# Lecture Notes: Residue Replacements in a Nanobody Against a GPP34 Family Phosphoprotein

Target, a GPP34 family phosphoprotein from Streptomyces, numbered from the first residue shown: MKTDATSSLCGDFMLAVYLDGQGRVPGYGTGLDFGLSGAMLMELALDGFIHTVDGYIVAVRGAQPQDRALGEVLARIRSSRKPRTASEWVRALSVGAHKRLSAGLIAEGVLVRTPSRLPLPTGWARRYDVLRSERRDAVVRSLGGAADSSERLAALAALASACGAASDGREWSESEALPRSMSPACAQILTAVAACAGLAAFSSWT

Starting binder, a nanobody, numbered sequentially along the chain shown: DVQLQASGGGSVQAGGSLRLSCVASQNISDFQLVGWYRQVPGSQRERVALILYDTIEYAGSVEGRFTISRDNAKNSIYLQMNNLKPEDSAVYYCRAWDGVDYWGQGTQVTVSS

Predicted structure:
């Protein structure tokens, strides 16, 4: 059964933060791929499928998310031969992150893939047509206004800040810190995203 | 509600051995993580050894000297400590985790020069 894309943290990150206003995939060397992998991990953490123990990401036994991309991430964590930190998972999952998430959004009619050109060296851009731009616009407004204090919106804003993204000119840094009531896994994932994206650790992150 | 009872501590001369035991009130195969931690007064509790899924990890300071094991039939977790050093002196705590953390009450290990 498919996850409702309008309620998905990682889907909203894809639409509102990862893709630009024209639906283009960012170039190499940005922190946005790490932000996507962080969004997938954080959604699993918010839904109780993973936790941190001694700095390692650990999957809860037996639970299965309905979203296929998240299920594949969880299966990969469960099958790892050794325990890995949040940073190790953020890096490992960043490869191909947008392709895994886009499949569900395309199936739900939120995105349409622009036909591929032949592979080229550096400078390749892939683009999606965003069919439900009002969903993206609503997410952007919520981030800008901070009117919705839901855990998912707070996590989304914190991820955007941690990976160094700018959206509507708003400051995303320390003011976007997670509520203290959120799990330690979410905080560690944010720290991992910031570290992988090359941002210096600030006291507000810990 | 899970209870962990740690035992097996005591005083020993450097170079000696001790075996710590931790008995759980429920089936330890239900826990994804079991382990031993230690704390010296005034310091943070530090990891000594853990079993996470099927992977065993040791702190570098104890690798080769300590062995963690579990016995599902006895609902027990063990720490065999060989070639003990004075810096191994601490209160040792067992831990089990199944989505929720459980800690034993601790057992004192004292190693004399």
């Amino acid at each position: 059964m498919k996850t409702d894309a309008t309620s998905s943290l990682c889907g909203d990150f894809m639409l509102a933060v990862y893709l630009d206003g024209q639906g283009r995939v960012p170039g190499y060397g940005t922190g946005l791929d790490f932000g996507l992998s962080g969004a997938m991990l954080m959604e699993l953490a918010l839904d109780g499928f993973i936790h941190t123990v001694d700095g390692y990401i650990v999957a809860v036994r037996g639970a299965q998310p309905q979203d296929r991309a998240l299920g594949e991430v969880l299966a990969r964590i469960r099958s790892s031969r050794k325990p890995r930190t949040a940073s190790e998972w953020v890096r490992a999952l960043s490869v191909g992150a947008h392709k895994r998430l886009s499949a569900g959004l395309i199936a739900e009619g939120v995105l349409v893939r622009t036909p591929s050109r032949l592979p080229l060296p550096t400078g390749w851009a892939r683009r999606y047509d965003v069919l439900r731009s009002e969903r993206r616009d609503a997410v952007v407004r919520s981030l800008g206004g901070a009117a919705d204090s839901s855990e998912r919106l707070a996590a989304l804003a914190a991820l955007a800040s941690a990976c160094g993204a700018a959206s509507d000119g708003r400051e995303w840094s320390e003011s976007e810190a997670l509520p203290r009531s959120m799990s330690p896994a979410c905080a560690q994932i944010l720290t991992a995203v910031a570290a992988c994206a090359g941002l210096a650790a600030f006291s507000s992150w810990t | 509600d899970v209870q962990l009872q740690a035992s097996g501590g005591g005083s020993v001369q450097a170079g000696g051995s001790l075996r710590l035991s931790c008995v759980a009130s429920q089936n330890i195969s239900d826990f994804q993580l079991v382990g031993w931690y230690r704390q010296v007064p005034g310091s943070q509790r530090e990891r000594v050894a853990l079993i996470l899924y099927d992977t065993i990890e040791y702190a570098g300071s104890v690798e080769g000297r300590f062995t963690i094991s579990r016995d599902n039939a006895k609902n027990s977790i063990y720490l065999q400590m060989n070639n003990l050093k004075p810096e191994d002196s601490a209160v040792y705590y067992c831990r089990a985790w199944d989505g929720v953390d459980y800690w034993g009450q601790g057992t004192q290990v004292t190693v004399s020069s």

Every structure and every binding outcome below is computed rather than measured, and any of them could be mistaken.

Trial 1. The starting design is the current lead, and the replacement is Trp97Tyr. On this prediction, Trp97Tyr would make binding weaker, so Trp97 stays. The residue sits in the binder's CDR3, where Trp97 lies against His51, Val53 and Val58 on the target's strands. The model gives no dependable placement for the tyrosine variant, so its contacts cannot be read. A plausible reason is size: tyrosine is aromatic too, but offers less surface to cover this largely hydrophobic patch.

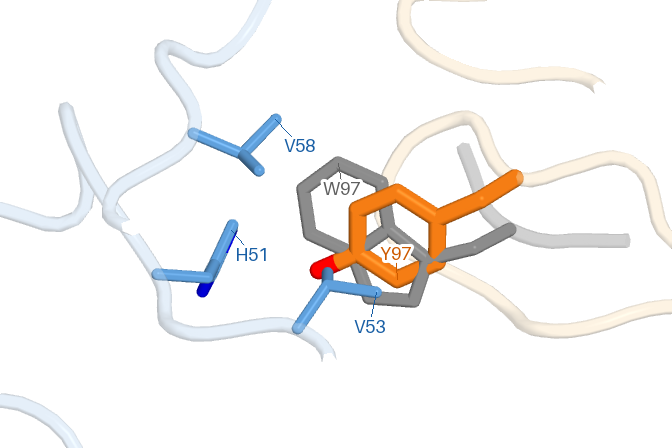
Close-up of Trp97Tyr, with the old side chain in gray, the new one in orange, and target residues His51, Val53 and Val58 in blue. The close-ups each come from a single predicted structure, whose polar contacts are dashed; the discussion ignores those that don't recur across predictions.

Trial 2. The replacement is Arg95Lys, also in CDR3. From what the model says, Arg95Lys likely diminishes binding, and the current lead is unchanged. Arg95 forms a salt bridge with the target's Asp54, a loop residue. Lysine keeps the positive charge, yet the variant's pose is too uncertain to show whether the pairing survives. Charge alone therefore seems not to be enough; arginine's broader charged group may suit Asp54 better.

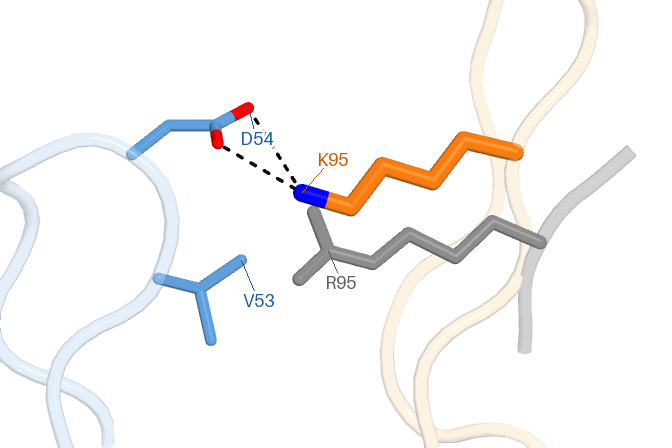
Close-up of Arg95Lys with target residues Val53 and Asp54.

Trial 3. Here Tyr53Asp, in the binder's CDR2, is examined. Binding to the target is predicted to be enhanced by it, and Asp53 is carried forward in a new current lead. Tyr53 packs against the target's Val58, and its side chain hydrogen-bonds to the backbone of Ala59. Asp53 gives up both contacts and instead forms a salt bridge with the target's Arg61. Elsewhere, the binder's Thr55 loses a hydrogen bond to the backbone of Arg81. The gain probably reflects the attraction between opposite charges at Arg61.

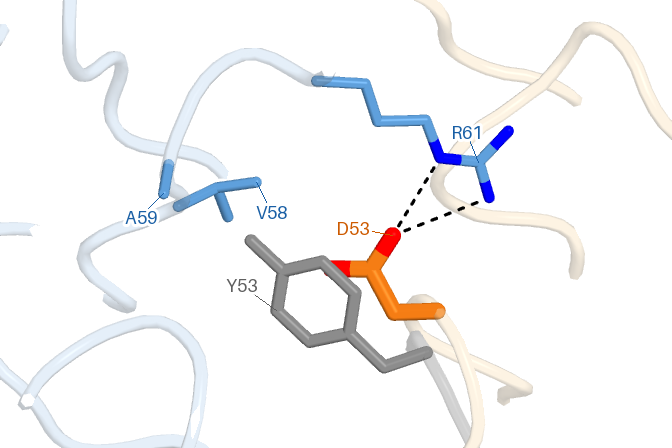
Close-up of Tyr53Asp with target residues Val58, Ala59 and Arg61.

Trial 4. The replacement is Asp53Ser, at the same CDR2 position. Binding-wise, the Asp53Ser variant is predicted to be impaired, so Asp53 is kept. In the current lead this residue holds the salt bridge with the target's Arg61. Serine is polar but uncharged, so it cannot make that pairing, which is a likely reason for the loss. What serine does instead remains unknown, because the modelled complex is not reliable enough to interpret.

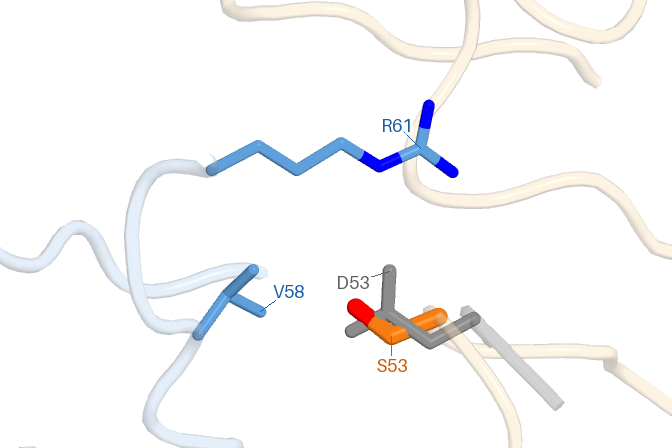
Close-up of Asp53Ser with target residues Val58 and Arg61.

Trial 5. Ser29Trp and predicted binding to the target: the direction is neither up nor down, and the current lead keeps Ser29. This CDR1 residue touches the target through its backbone, which hydrogen-bonds to Arg61. The same backbone bond is present with tryptophan. Since the large new side chain adds no recorded contact of its own, the flat result makes sense.

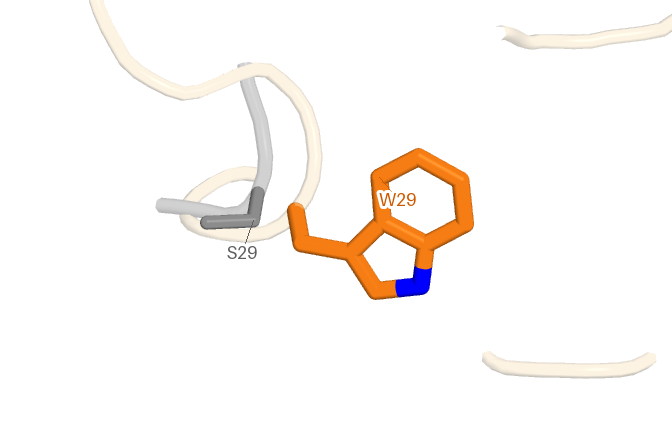
Close-up of Ser29Trp, where no target residue is close enough to be drawn.

Trial 6. Two replacements are made together, Glu57Lys/Trp97Phe. On this prediction, the pair would make binding much weaker, and neither is kept. In the current lead, Glu57 in CDR2 rests against the target's Pro83, while Trp97 in CDR3 covers His51, Val53 and Val58. Neither new side chain can be placed with confidence. Phenylalanine has less aromatic surface than tryptophan, which may matter here, but the trial cannot divide the loss between the two positions.

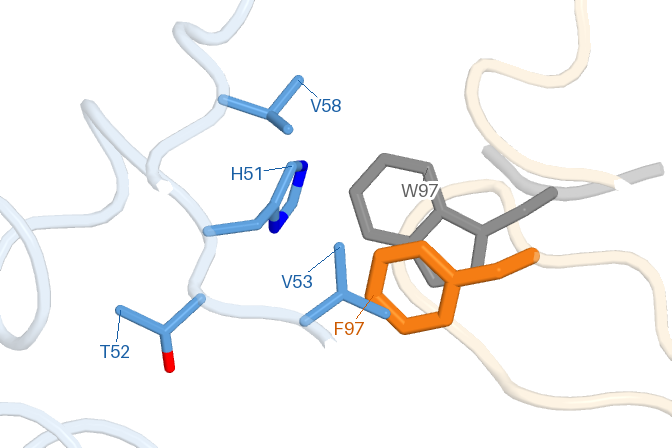
Close-up of Trp97Phe with target residues His51, Thr52, Val53 and Val58.

Trial 7. The replacement is Arg95His. From what the model says, Arg95His likely diminishes binding by a large margin, so Arg95 remains. Its salt bridge with the target's Asp54 is the contact at stake. Histidine is smaller and usually mostly uncharged near neutral pH, so it is probably a poorer partner for an acidic residue. The variant's own contacts cannot be judged from its uncertain pose.

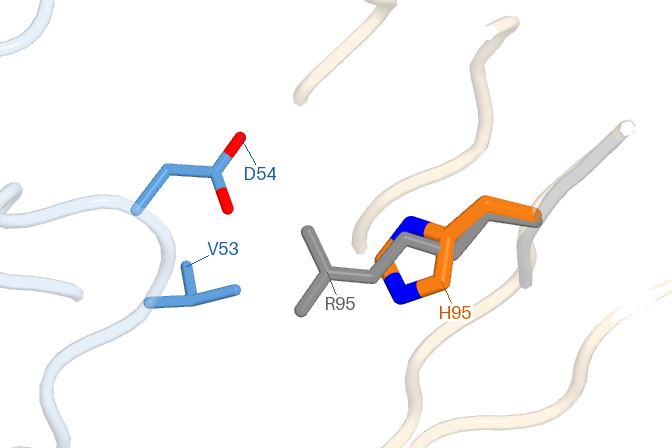
Close-up of Arg95His, laid onto the earlier design's pose, with target residues Val53 and Asp54.

Trial 8. Here Gln32Glu, in CDR1, is examined. Binding to the target is predicted to be greatly diminished by it, and Gln32 stays in the current lead. The glutamine side chain hydrogen-bonds to the backbone of the target's Ala59 and lies against Arg61. A negative charge beside Arg61 might look attractive on paper, yet the prediction goes strongly the other way. The known contacts do not explain this, and the model offers no trustworthy arrangement for Glu32.

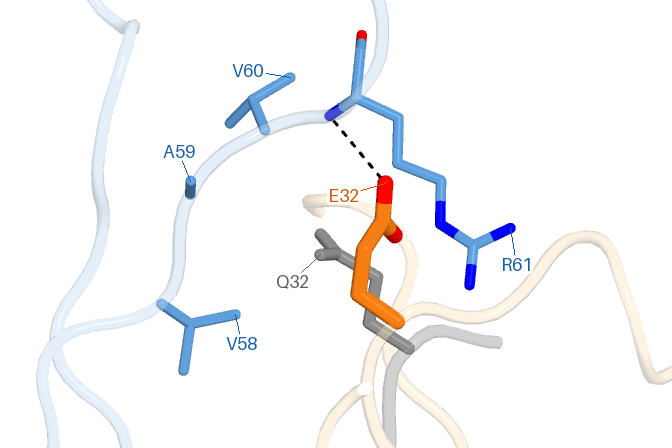
Close-up of Gln32Glu with target residues Val58, Ala59, Val60 and Arg61.

Trial 9. The replacement is Trp97Tyr, now made in the lead that carries Asp53. Binding-wise, the Trp97Tyr variant is predicted to be badly impaired, and Trp97 is retained. The tryptophan still covers the target's His51, Val53 and Val58, just as it does in the starting design. Tyrosine's smaller aromatic surface again offers a reasonable explanation, although its position against the target is unresolved.

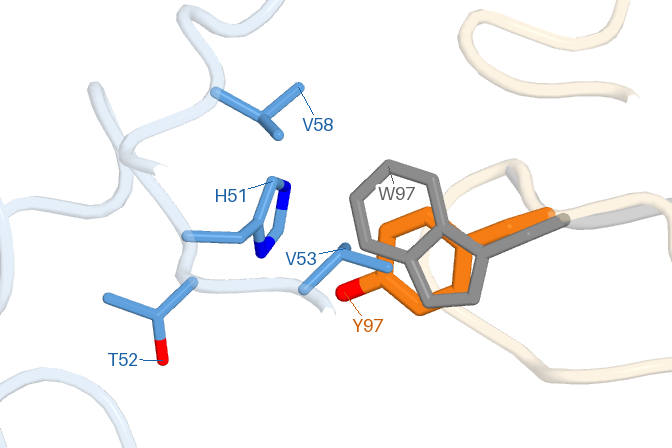
Close-up of Trp97Tyr with target residues His51, Thr52, Val53 and Val58.

Trial 10. Ser29Pro/Leu52Lys and predicted binding to the target: the direction is sharply downward, and both replacements are dropped. Ser29, in CDR1, supplies the backbone hydrogen bond to the target's Arg61. Leu52, in CDR2, packs against Tyr56, Val58 and Pro83. Lysine would bring a charge to that mostly hydrophobic contact, a possible source of trouble. Still, the two changes come together, without a clear pose, so their shares of the loss are unknown.

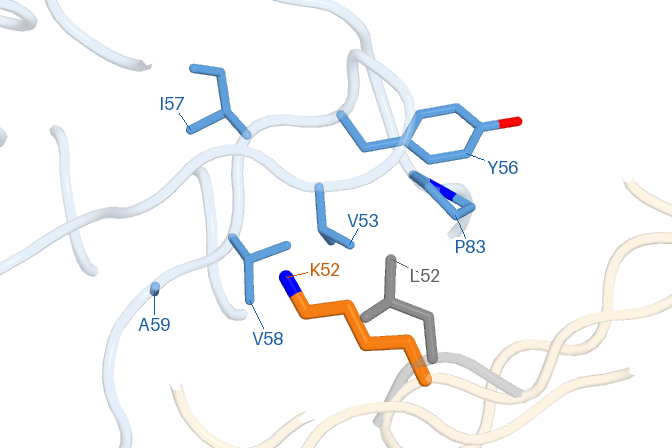
Close-up of Leu52Lys, laid onto the earlier design's pose, with target residues Val53, Tyr56, Ile57, Val58, Ala59 and Pro83.

Trial 11. The replacements are Asp54Gly/Glu57Ile, both in the binder's CDR2. On this prediction, the pair would make binding stronger, and both are carried forward in a new current lead. The binder's residue 54 has no steady target contact either before or after. At 57, glutamate's contact with the target's Pro83 gives way to isoleucine packing on Tyr56. Leu52 also gains contact with Val53, while Ser29 loses its backbone hydrogen bond to Arg61. The hydrophobic match between Ile57 and Tyr56 may help, but the pair is not separated, so neither replacement earns the credit alone.

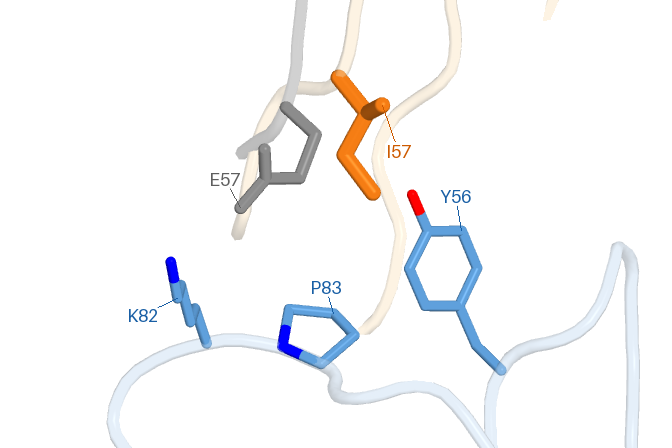
Close-up of Glu57Ile with target residues Tyr56, Lys82 and Pro83.

Trial 12. The replacement is Leu52Glu. From what the model says, Leu52Glu likely diminishes binding severely, so Leu52 stays. In the current lead this CDR2 leucine packs against four target residues: Val53, Tyr56, Val58 and Pro83. Glutamate would place a negative charge among these largely hydrophobic neighbors, which probably costs more than it returns. No reliable contacts for Glu52 emerge from the model.

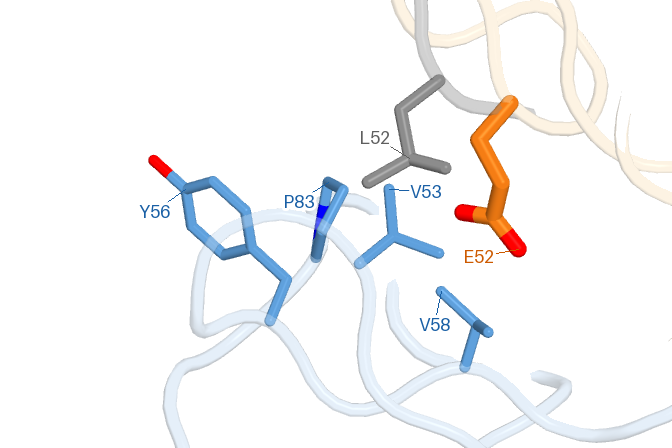
Close-up of Leu52Glu with target residues Val53, Tyr56, Val58 and Pro83.

Trial 13. Here Ser29Gly/Ile57Gly is examined. Binding to the target is predicted to be diminished by the pair, and the current lead keeps Ser29 and Ile57. Ser29 has only a slight contact with Arg61; Gly29 regains a backbone hydrogen bond there. Gly57, however, has no steady contact, whereas Ile57 packs on the target's Tyr56. The binder's Arg47 and Leu50 now pack on Tyr56, and Thr55 shifts from Pro83 to Arg81. Losing isoleucine's hydrophobic side chain may outweigh these gains, though the trial does not isolate it.

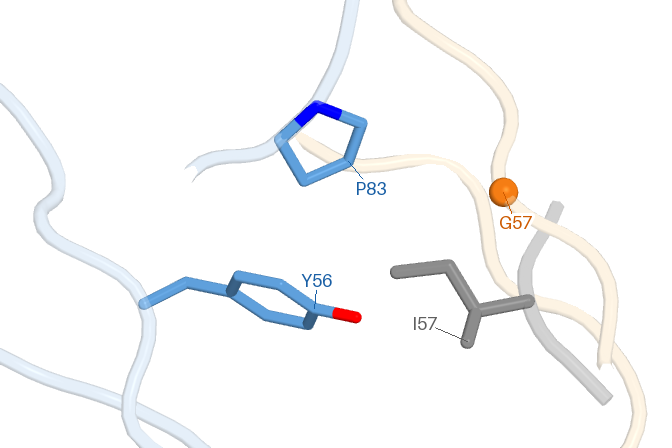
Close-up of Ile57Gly with target residues Tyr56 and Pro83.

Trial 14. The replacement is Asp53Tyr, which restores the starting residue in the present lead. Binding-wise, the Asp53Tyr variant is predicted to be heavily impaired, and Asp53 is kept. In this lead, Asp53 makes only light contact with the target's Val58 and Arg61, with no salt bridge reported. The negative charge may still favor Arg61, but such light contact does not fully account for so large a loss. Tyr53 has no dependable placement to clarify the matter.

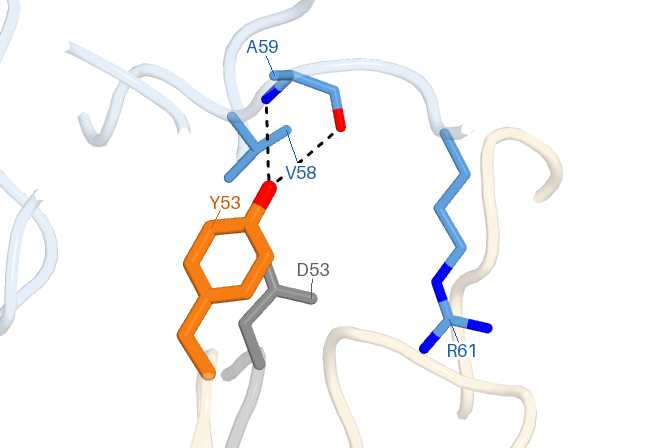
Close-up of Asp53Tyr with target residues Val58, Ala59 and Arg61.

Trial 15. Gln32Arg and predicted binding to the target: the direction is upward, and Arg32 is carried forward in a new current lead. This CDR1 side chain keeps the hydrogen bond to the backbone of the target's Ala59 and now packs on Val58. It also brings a positive charge close to Arg61, which should be unfavorable. The longer side chain's added contact with Val58 may compensate, but the contacts alone cannot confirm that balance.

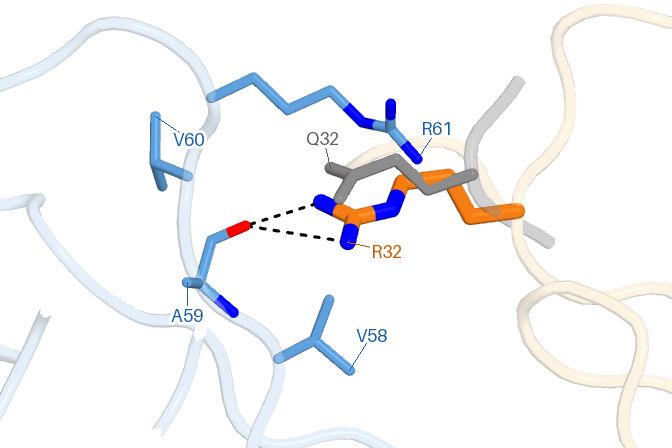
Close-up of Gln32Arg with target residues Val58, Ala59, Val60 and Arg61.

Trial 16. The replacement is Arg95Ser. On this prediction, Arg95Ser would make binding much weaker, so Arg95 is retained. The arginine still holds its salt bridge with the target's Asp54. Serine is short and uncharged and cannot form one, which likely contributes to the loss. The variant's actual arrangement is left unsettled.

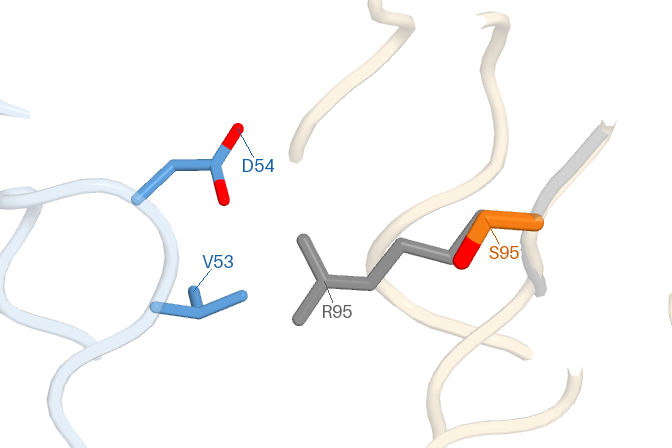
Close-up of Arg95Ser, laid onto the earlier design's pose, with target residues Val53 and Asp54.

Trial 17. The replacement is Trp97Glu. From what the model says, Trp97Glu likely diminishes binding by a wide margin, and Trp97 stays. In this lead the tryptophan packs on the target's His51 and Val53. Glutamate loses the aromatic surface and adds a charge, a poor exchange beside Val53 in particular. Its contacts cannot be described with any confidence.

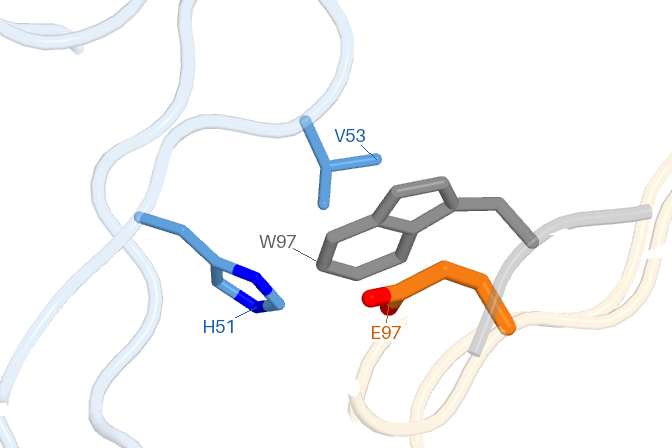
Close-up of Trp97Glu with target residues His51 and Val53.

The overall best design is the lead from Trial 15, which carries Gln32Arg, Tyr53Asp, Asp54Gly and Glu57Ile. Its binding is predicted to be far stronger than that of the starting design, with moderate confidence in the modelled interface.

Final binder: DVQLQASGGGSVQAGGSLRLSCVASQNISDFRLVGWYRQVPGSQRERVALILDGTIIYAGSVEGRFTISRDNAKNSIYLQMNNLKPEDSAVYYCRAWDGVDYWGQGTQVTVSS

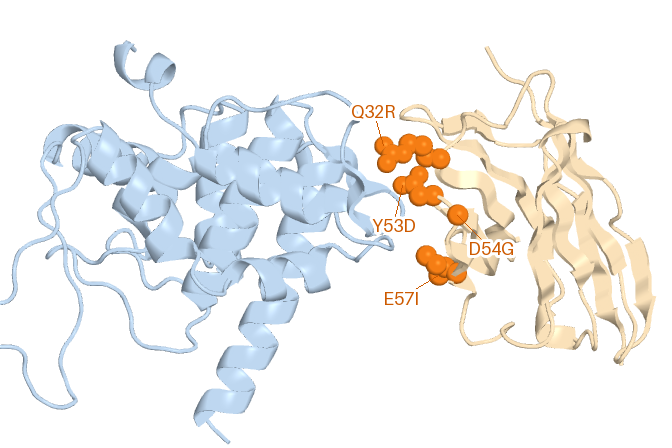
The whole final complex, with the target in pale blue, the binder in pale orange, and the side chains that differ from the start shown as orange spheres.

What this target wants from a binder

The predictions favor a hydrophobic center flanked by well-placed charges. At 97, keep tryptophan against the target's His51 and Val53: tyrosine loses in both trials, glutamate loses heavily, and phenylalanine loses in a paired trial. At 52, keep leucine for Val53, Tyr56, Val58 and Pro83. Glutamate is strongly disfavored there, and lysine is doubtful, having been tried only alongside another change.

At 95, the predictions favor arginine facing the target's Asp54; lysine, histidine and serine all fall short, so positive charge alone is not a sufficient guide. At 53, aspartate near Arg61 does better than tyrosine or serine, although its contact varies between leads. At 32, arginine is preferred over glutamine, and glutamate should be avoided, even though Arg61 is close by. That is a warning against choosing a residue by the charge of one neighbor.

At 57, a hydrophobic side chain such as isoleucine, facing Tyr56, looks promising, but every trial there includes a second replacement. Glycine at 54 shares that uncertainty. Position 29 tolerates tryptophan without gain, while its proline and glycine variants are tested only in pairs. Leu33, Tyr37, Leu50 and Thr55 also touch the target in the final model, but none is replaced, so their importance remains open.